# Interface edits in a minibinder against a DUF6221 family protein

The starting design was an 81-residue minibinder with three helices, modelled against a largely helical surface of a DUF6221 family protein from an unclassified Nocardiopsis. The target sequence may represent one domain of that protein.

Target sequence: MTRTDPHLGRSGTSMTIVEFLNARLDEEQAVARKARPGPWHADGEGAKVLDGAGSPVVEAGGSPDTARHIARHHPERVLREVALRRRMIQEIDEYTRFSGKRLDGELARQVLGALAGAYSDHPDHRAEWTV

Starting design: SNEGEVTPEEIEENLELFEQIAEILVKKFVEKAKEEGESPEEIEEEAPKAYESFLKGLINLFKLFREAGMDLPENFKNLLQ

Computed backbone of the complex, before any changes:
């Protein structure tokens, strides 16, 4: 249960969408940083993914398409995607600070909700964020 | 298409949508400024700056979503409603 910390006395306090997104991005970043370095590539005929040194990373169950998909999502690409999503959140933060109380936050809701949709299967995702 | 790159042509294709959204945002922003008691002179100075800021932000978000392989125009159209 990543939404609640039983030792902080904040049980029942809901997580904001930005807190949720940052947690998901931190998790993706941590996994990518520890993975075998890329680039990765499929071995042409097979269902193997190889790292930059030519060592096997994974067997893809006899599916060359699966191997190509996995290889495409090597750690360096994941880190770039995380950085782009953090930048999107930053753009919304700047918008919110500029607009203040004068706007109803619909732009922020649409953008952040779309980002959160990538994690709609996460147990901390809230249906109210769906856009 | 190339996931990491947005062309001037892609921006141009969506520019009318971004301008429409920015106009709606400025209208709401100005209505609230009037409710807060800002003078016509303050509003005349603020409104063009707000428009420029909103339009630039929409274009920046579009570029970022396209670089990430996401399709943002349908989400932006929800703002017209």

Binder helix 2 supplied most of the interface. At one end, its Ala50, Ser53 and Phe54 gathered around target Phe98. Further along, its Leu61, Leu64 and Phe65 covered a largely nonpolar patch that included target Met88, Ile92 and Val111. Helix 1 met the target loop carrying Arg102 and Leu103, and binder Glu36, Glu38 and Glu46 formed salt bridges with that arginine. Helix 3 rested against target Leu107 and Val111.

Every structure and binding outcome described here came from computation rather than experiment. Each candidate was made from, and compared with, the best design up to that point, called the template.

## The central helix and the target's Arg102 loop

Leu61Met: a worse binder, by prediction. In helix 2, Leu61 had lain against target Glu91, Ile92 and Val111. Methionine kept those neighbours and also reached Met88, so lost contacts did not explain the result. Its more flexible chain may have been costlier to hold in place than branched leucine. The starting design remained the template.

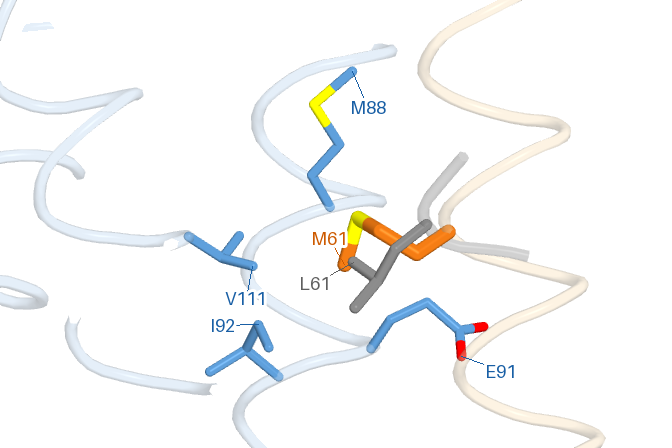
Leu61Met beside target Met88, Glu91, Ile92 and Val111, with the old side chain in gray, the new one in orange and target residues in blue. In every panel, a dashed line is a polar contact in that particular model; some don't hold up in repeat predictions, and the text doesn't count them.

If Lys28Leu + Lys32Arg + Asn78Phe were made, binding would probably be severely compromised. In helix 1, Lys32 had leaned on target Arg102 and Lys28 had grazed the same loop, while Asn78 in helix 3 had no regular partner. The candidate could not be placed reliably on the target, leaving the cause unresolved, and it was dropped.

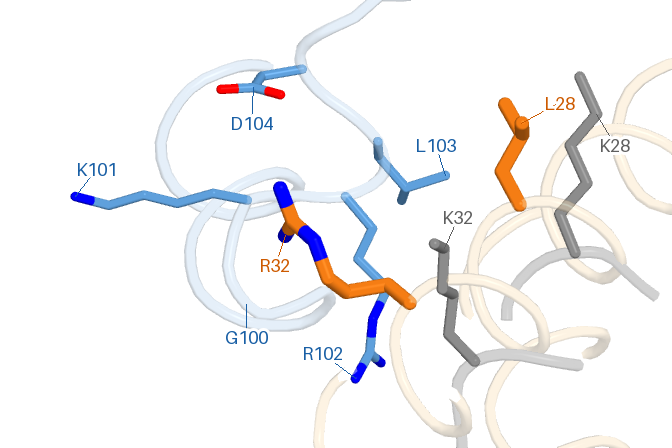
Lys32Arg and Lys28Leu beside the target segment from Gly100 to Asp104.

The computed verdict on Phe29Met + Glu36Asn + Glu67Pro was greatly worsened binding. The edits removed a helix 1 ring lying on target Phe98, Ser99 and Arg102, neutralized a partner of Arg102, and put proline into helix 2 opposite target Leu84. No dependable complex emerged. Lost packing, lost charge or a distorted helix could each have contributed, and none of the edits was kept.

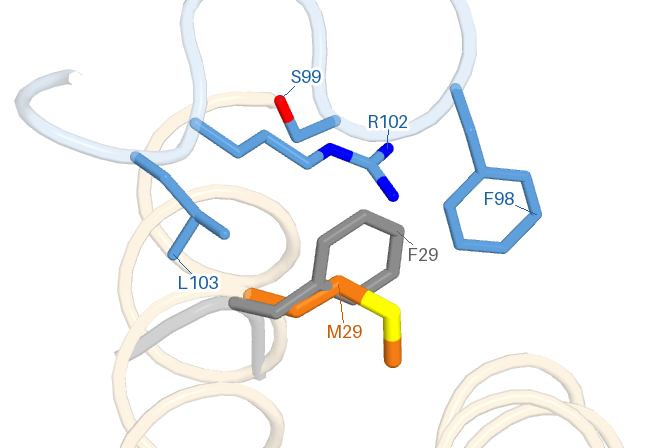
Phe29Met, laid onto the template's pose, with target Phe98, Ser99, Arg102 and Leu103.

With Phe29Leu + Ala50Val + Phe65Tyr, the binder was predicted to grip the target far worse. Beside target Phe98, position 29 lost its ring and position 50 gained a β-branched side chain, a shape that helices tend to disfavor. Tyr65 added a hydroxyl where phenylalanine had met nonpolar target Met88 and Val111. The binding geometry was too uncertain to separate these possible costs, and the template stood.

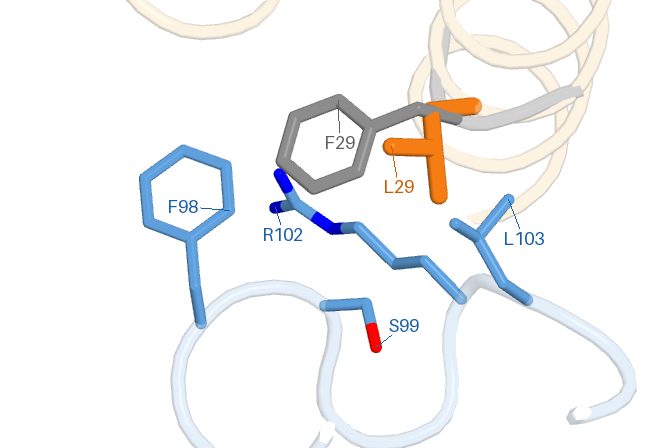
Phe29Leu, superimposed on the template's pose, near target Phe98, Ser99, Arg102 and Leu103.

## Around target Met88 and Val111

The Leu64Ala variant was predicted to bind much less strongly. Leu64, in helix 2, had covered target Arg87 and Met88, and trimming it to a methyl group was enough to leave the binder without a well-defined placement. Because this edit came alone, it suggested that nonpolar reach at this position helped anchor the helix. Leucine was retained.

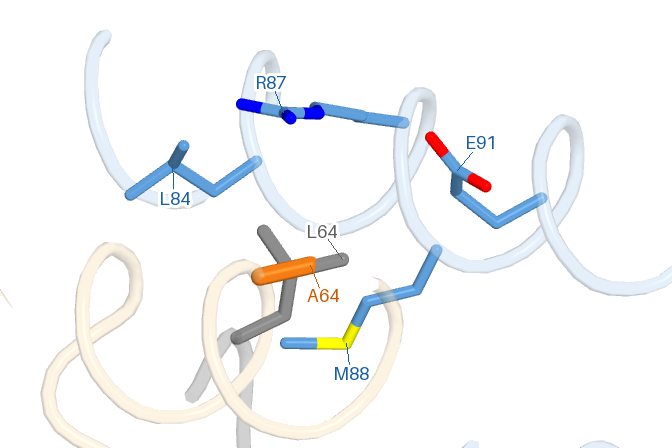
Leu64Ala opposite target Leu84, Arg87, Met88 and Glu91.

Ser53Lys + Phe54Leu + Phe65Pro: a far worse binder, as modelled. Ser53 had touched target Phe98, Phe54 had nestled among Tyr95, Phe98 and Leu103, and Phe65 had spanned Met88 and Val111. No trustworthy arrangement was found for the candidate, which was discarded. Removing two rings from helix 2 while adding a proline plausibly harmed both packing and backbone.

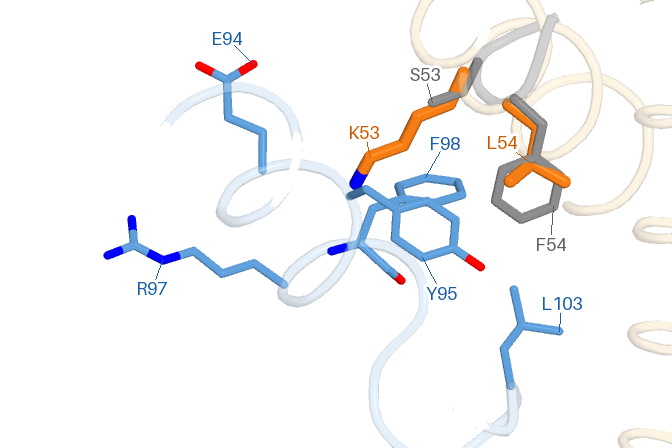
Phe54Leu and Ser53Lys, laid onto the template's pose, with target Glu94, Tyr95, Arg97, Phe98 and Leu103.

Were Lys32Thr + Glu38Lys + Phe65Met introduced, binding would be expected to suffer badly. Binder Lys32 and Glu38 had both engaged target Arg102, and reversing the charge at loop position 38 may have turned attraction into repulsion. Met65 also gave up the ring facing target Met88 and Val111. The new contacts could not be established, and the template was unchanged.

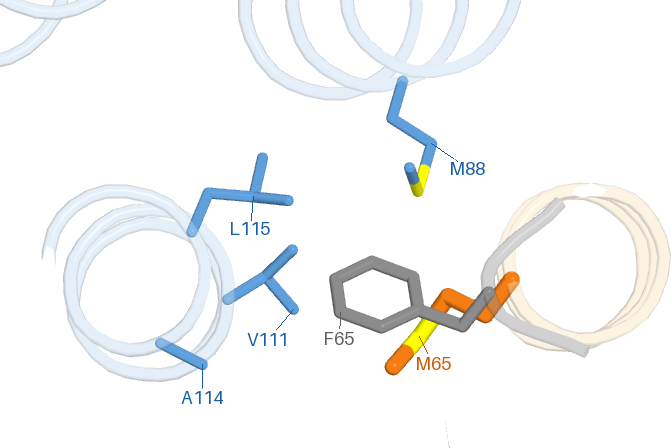
Phe65Met among target Met88, Val111, Ala114 and Leu115.

For Phe76Trp, the computed verdict was roughly steady binding. Phe76, in helix 3, had sat against target Leu107 and Val111, whereas the larger tryptophan only skimmed them. Elsewhere, binder Asn60 gained a hydrogen bond to target Glu91, which may have offset the looser fit. The edit was not carried forward.

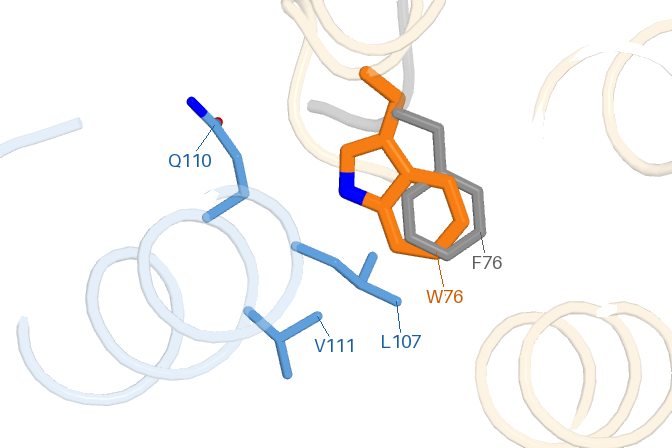
Phe76Trp next to target Leu107, Gln110 and Val111.

With Leu25Ala + Met70Gln, the modelled grip on the target was far weaker. Leu25 in helix 1 had pressed on target Leu103, but alanine only brushed Leu103 and Tyr95. Loop residue Met70 had reached target Met88 and Leu115, while polar glutamine found no lasting partner. Binder Phe29 also lost its packing against Phe98, as did Glu36 against Arg102. Reduced nonpolar coverage at both ends of the site was a likely cause, and both edits were dropped.

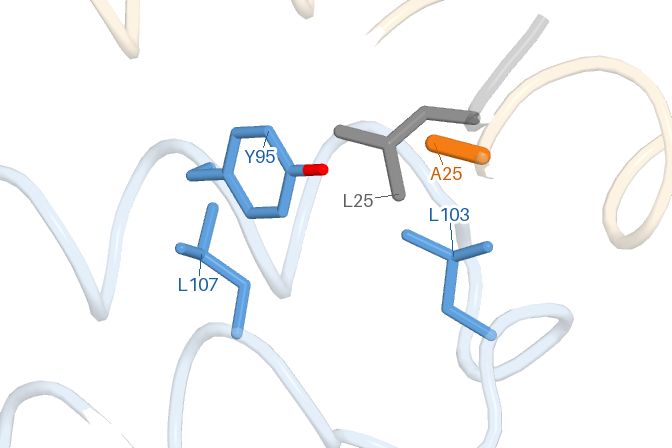
Leu25Ala near target Tyr95, Leu103 and Leu107.

## Target Phe98 and the edges of the site

The Phe29Leu + Glu67Gln + Ala68Val variant was expected to bind far less strongly. It removed the ring beside target Phe98 and altered the two helix 2 residues touching target Leu84. Its position on the target was unresolved, and it was set aside. The recurrence of a nonaromatic residue 29 among poor candidates was suggestive, although other edits had always accompanied it.

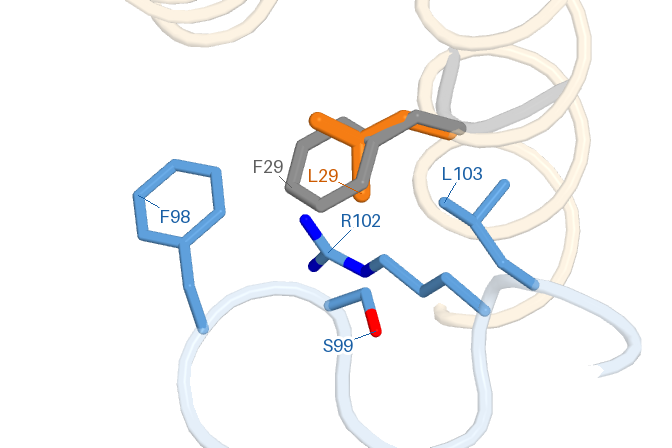
Phe29Leu, overlaid on the template's pose, beside target Phe98, Ser99, Arg102 and Leu103.

Phe29Tyr + Ser53Ala: a better binder, by prediction. Tyr29 preserved the ring's contacts with target Phe98, Ser99 and Arg102 and added a hydrogen bond to Arg102. Ala53 still touched Phe98, now with a nonpolar side chain well suited to a helix. Binder Asn60 also gained a hydrogen bond to target Glu91. Either edit could have supplied the benefit, and the pair entered the template together.

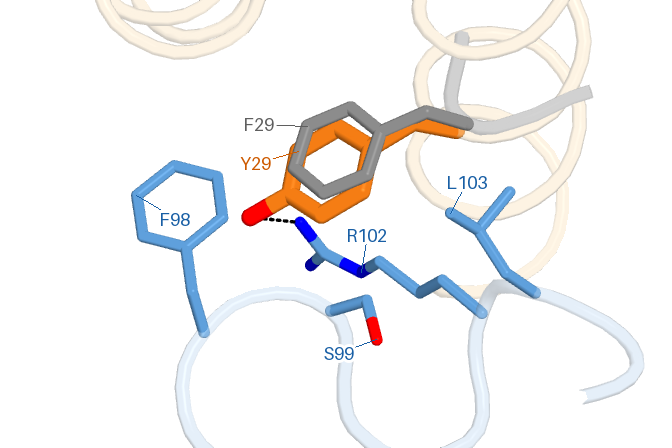
Phe29Tyr with target Phe98, Ser99, Arg102 and Leu103.

If Glu3Asn + Lys49Asn were added, binding would probably be compromised. In this template, Glu3 of the binder's N-terminal loop formed salt bridges with target Arg72 and Arg77, and neutral asparagine held neither. Lys49 in helix 2 had lacked a stable partner, and its replacement only grazed target Phe98. Lost charge pairing may have contributed, and neither edit was adopted.

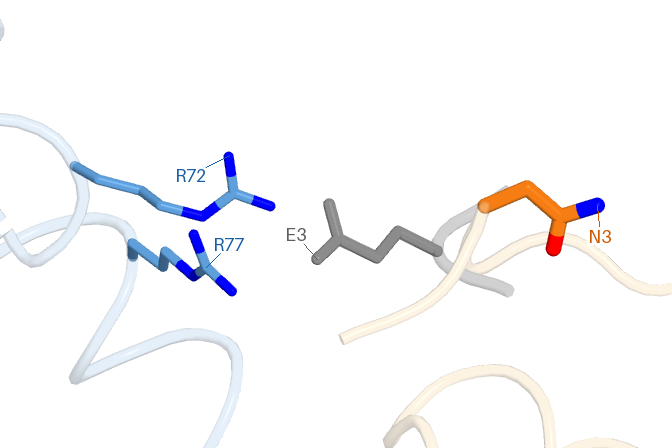
Glu3Asn with target Arg72 and Arg77.

The predicted verdict on Tyr29Gln + Asn60Lys + Leu79Lys was sharply worsened binding. The edits replaced the ring beside target Phe98 and Arg102, the hydrogen-bonding partner of target Glu91, and a helix 3 leucine lying on target Glu106 and Leu107. Although both lysines were introduced near target acids, no credible complex resulted. Any attraction apparently failed to repay what was lost, and the template stood.

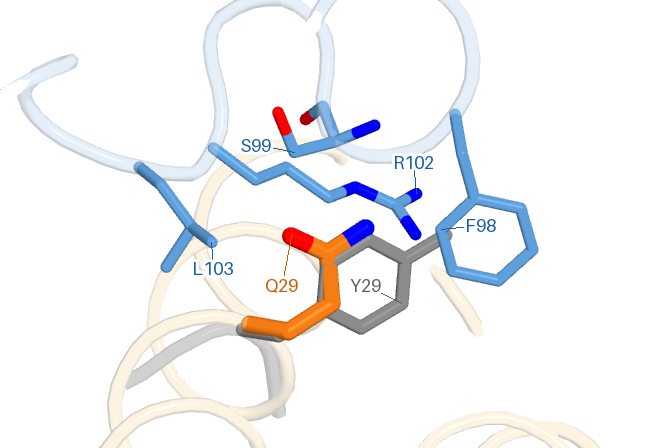
Tyr29Gln, laid onto the template's pose, near target Phe98, Ser99, Arg102 and Leu103.

## The helical face around target Glu91 and Tyr95

With Gly57Phe, the binder was predicted to grip the target better. Lacking a side chain, Gly57 in helix 2 had scarcely reached target Glu91. Phenylalanine lay against Glu91, Ile92, Tyr95 and Leu107, apparently filling a vacant, largely nonpolar space. Neighbouring contacts shifted: binder Leu61 exchanged Glu91 for Met88, Leu58 released Leu107, and Leu79 released Glu106. The net gain belonged to this single edit, which joined the template.

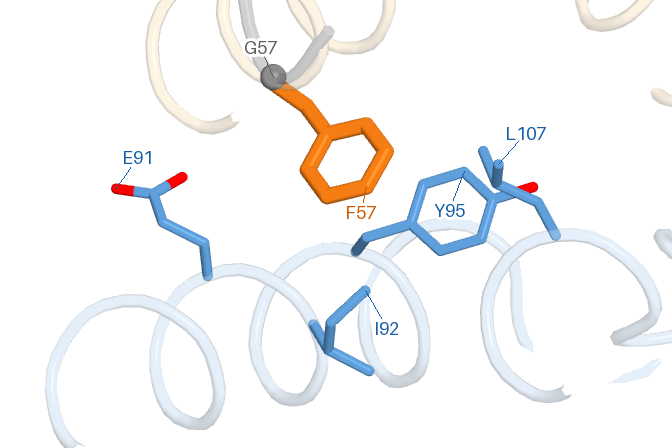
Gly57Phe among target Glu91, Ile92, Tyr95 and Leu107.

The Glu38Asp + Ala53Phe + Asn75Val variant was computed to bind more strongly. Asp38 kept the salt bridge to target Arg102 despite its shorter reach. Where Ala53 had met only target Phe98, Phe53 also covered Glu94 and Tyr95. In helix 3, Val75 settled against target Gln110, where asparagine had made no persistent contact. Broader packing plausibly explained the gain, though no edit was tested alone, and all three were carried forward.

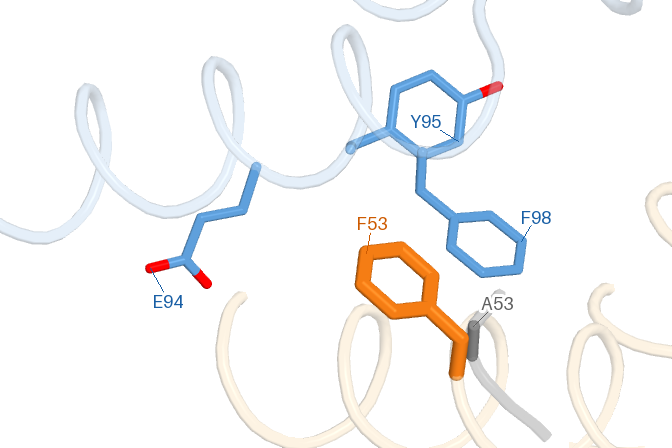
Ala53Phe beside target Glu94, Tyr95 and Phe98.

Phe54Glu + Ala68Ile: a far worse binder, as computed. Glu54 stayed against target Tyr95 and Leu103 and hydrogen-bonded to Tyr95, but lost Phe98. Binder Tyr29 also lost Phe98 and its hydrogen bond to Arg102, and the salt bridge from Glu46 to Arg102 disappeared. Ile68 engaged target Leu84, Arg85 and Met88, where alanine had made only glancing contact, and binder Lys28 paired with target Asp104. These additions were seemingly outweighed by the cost of putting a charge into an aromatic cluster. The template was retained.

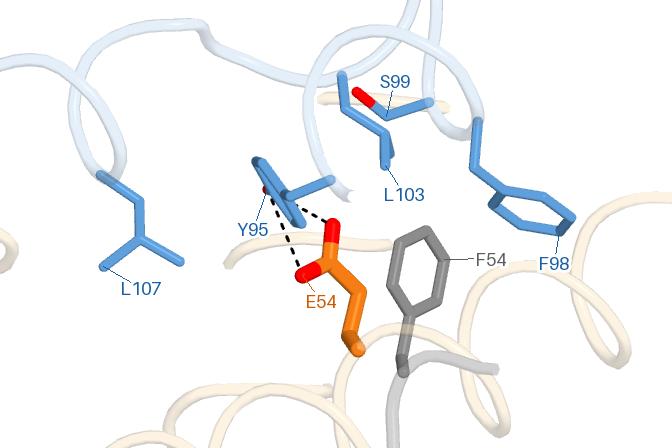
Phe54Glu among target Tyr95, Phe98, Ser99, Leu103 and Leu107.

Were Glu3Gln + Ala50Glu + Asn60Glu made, binding would be expected to weaken. Glu3 had no regular target partner in this template, and glutamine found none. Glu50 traded alanine's contact with target Phe98 for a hydrogen bond to Ser99. Glu60 formed a salt bridge with target Arg87 but remained against Glu91, now a like charge. Despite some gains elsewhere, binder Tyr29 lost Phe98, Phe53 lost Glu94, and Glu46 no longer paired with Arg102. Repulsion and disturbed packing probably outweighed the new polar bonds, and the edits were dropped.

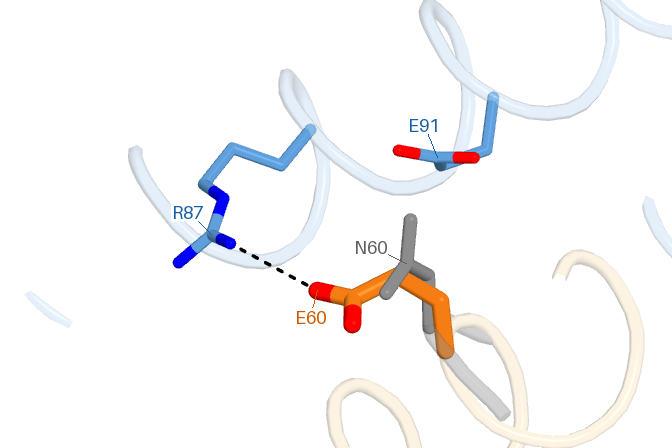
Asn60Glu with target Arg87 and Glu91.

## The interface as a whole

The best design carried Phe29Tyr + Glu38Asp + Ser53Phe + Gly57Phe + Asn75Val, with position 53 having passed through alanine. It was predicted to bind far better than the starting design, and its interface was modelled with confidence.

Final design: SNEGEVTPEEIEENLELFEQIAEILVKKYVEKAKEEGDSPEEIEEEAPKAYEFFLKFLINLFKLFREAGMDLPEVFKNLLQ

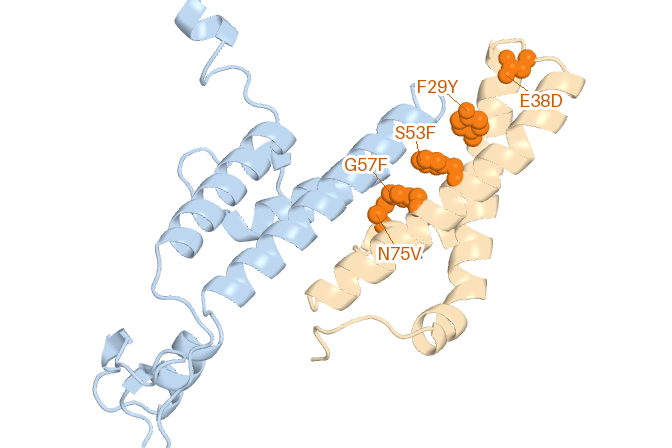
The final complex, with the target in pale blue, the binder in pale orange and side chains that differ from the start as orange spheres.

The predictions favored a continuous nonpolar face on binder helix 2. Phenylalanines at 53, 54 and 57 surrounded target Tyr95 and extended to Phe98 and Ile92, while Leu61, Leu64 and Phe65 covered the Met88 and Val111 patch. Single edits gave the clearest evidence, favoring phenylalanine over glycine at 57, leucine over methionine at 61 and leucine over alanine at 64. In helix 3, Val75 and Phe76 extended this surface, and a larger ring at 76 offered no advantage.

At the target's Arg102 loop, the favored design combined a hydrogen-bonding aromatic residue at binder position 29 with acids at 36, 38 and 46, and kept a small alanine at 50 beside target Phe98.

On the less direct evidence of combined edits, the predictions favored avoiding ring loss at binder positions 29, 54 and 65, reduced nonpolar bulk at 25 and 70, and proline in helix 2. They also argued against a positive charge at 38 and charged residues at 50, 54 or 60. New hydrogen bonds or salt bridges did not rescue predicted binding when packing around target Phe98 was lost.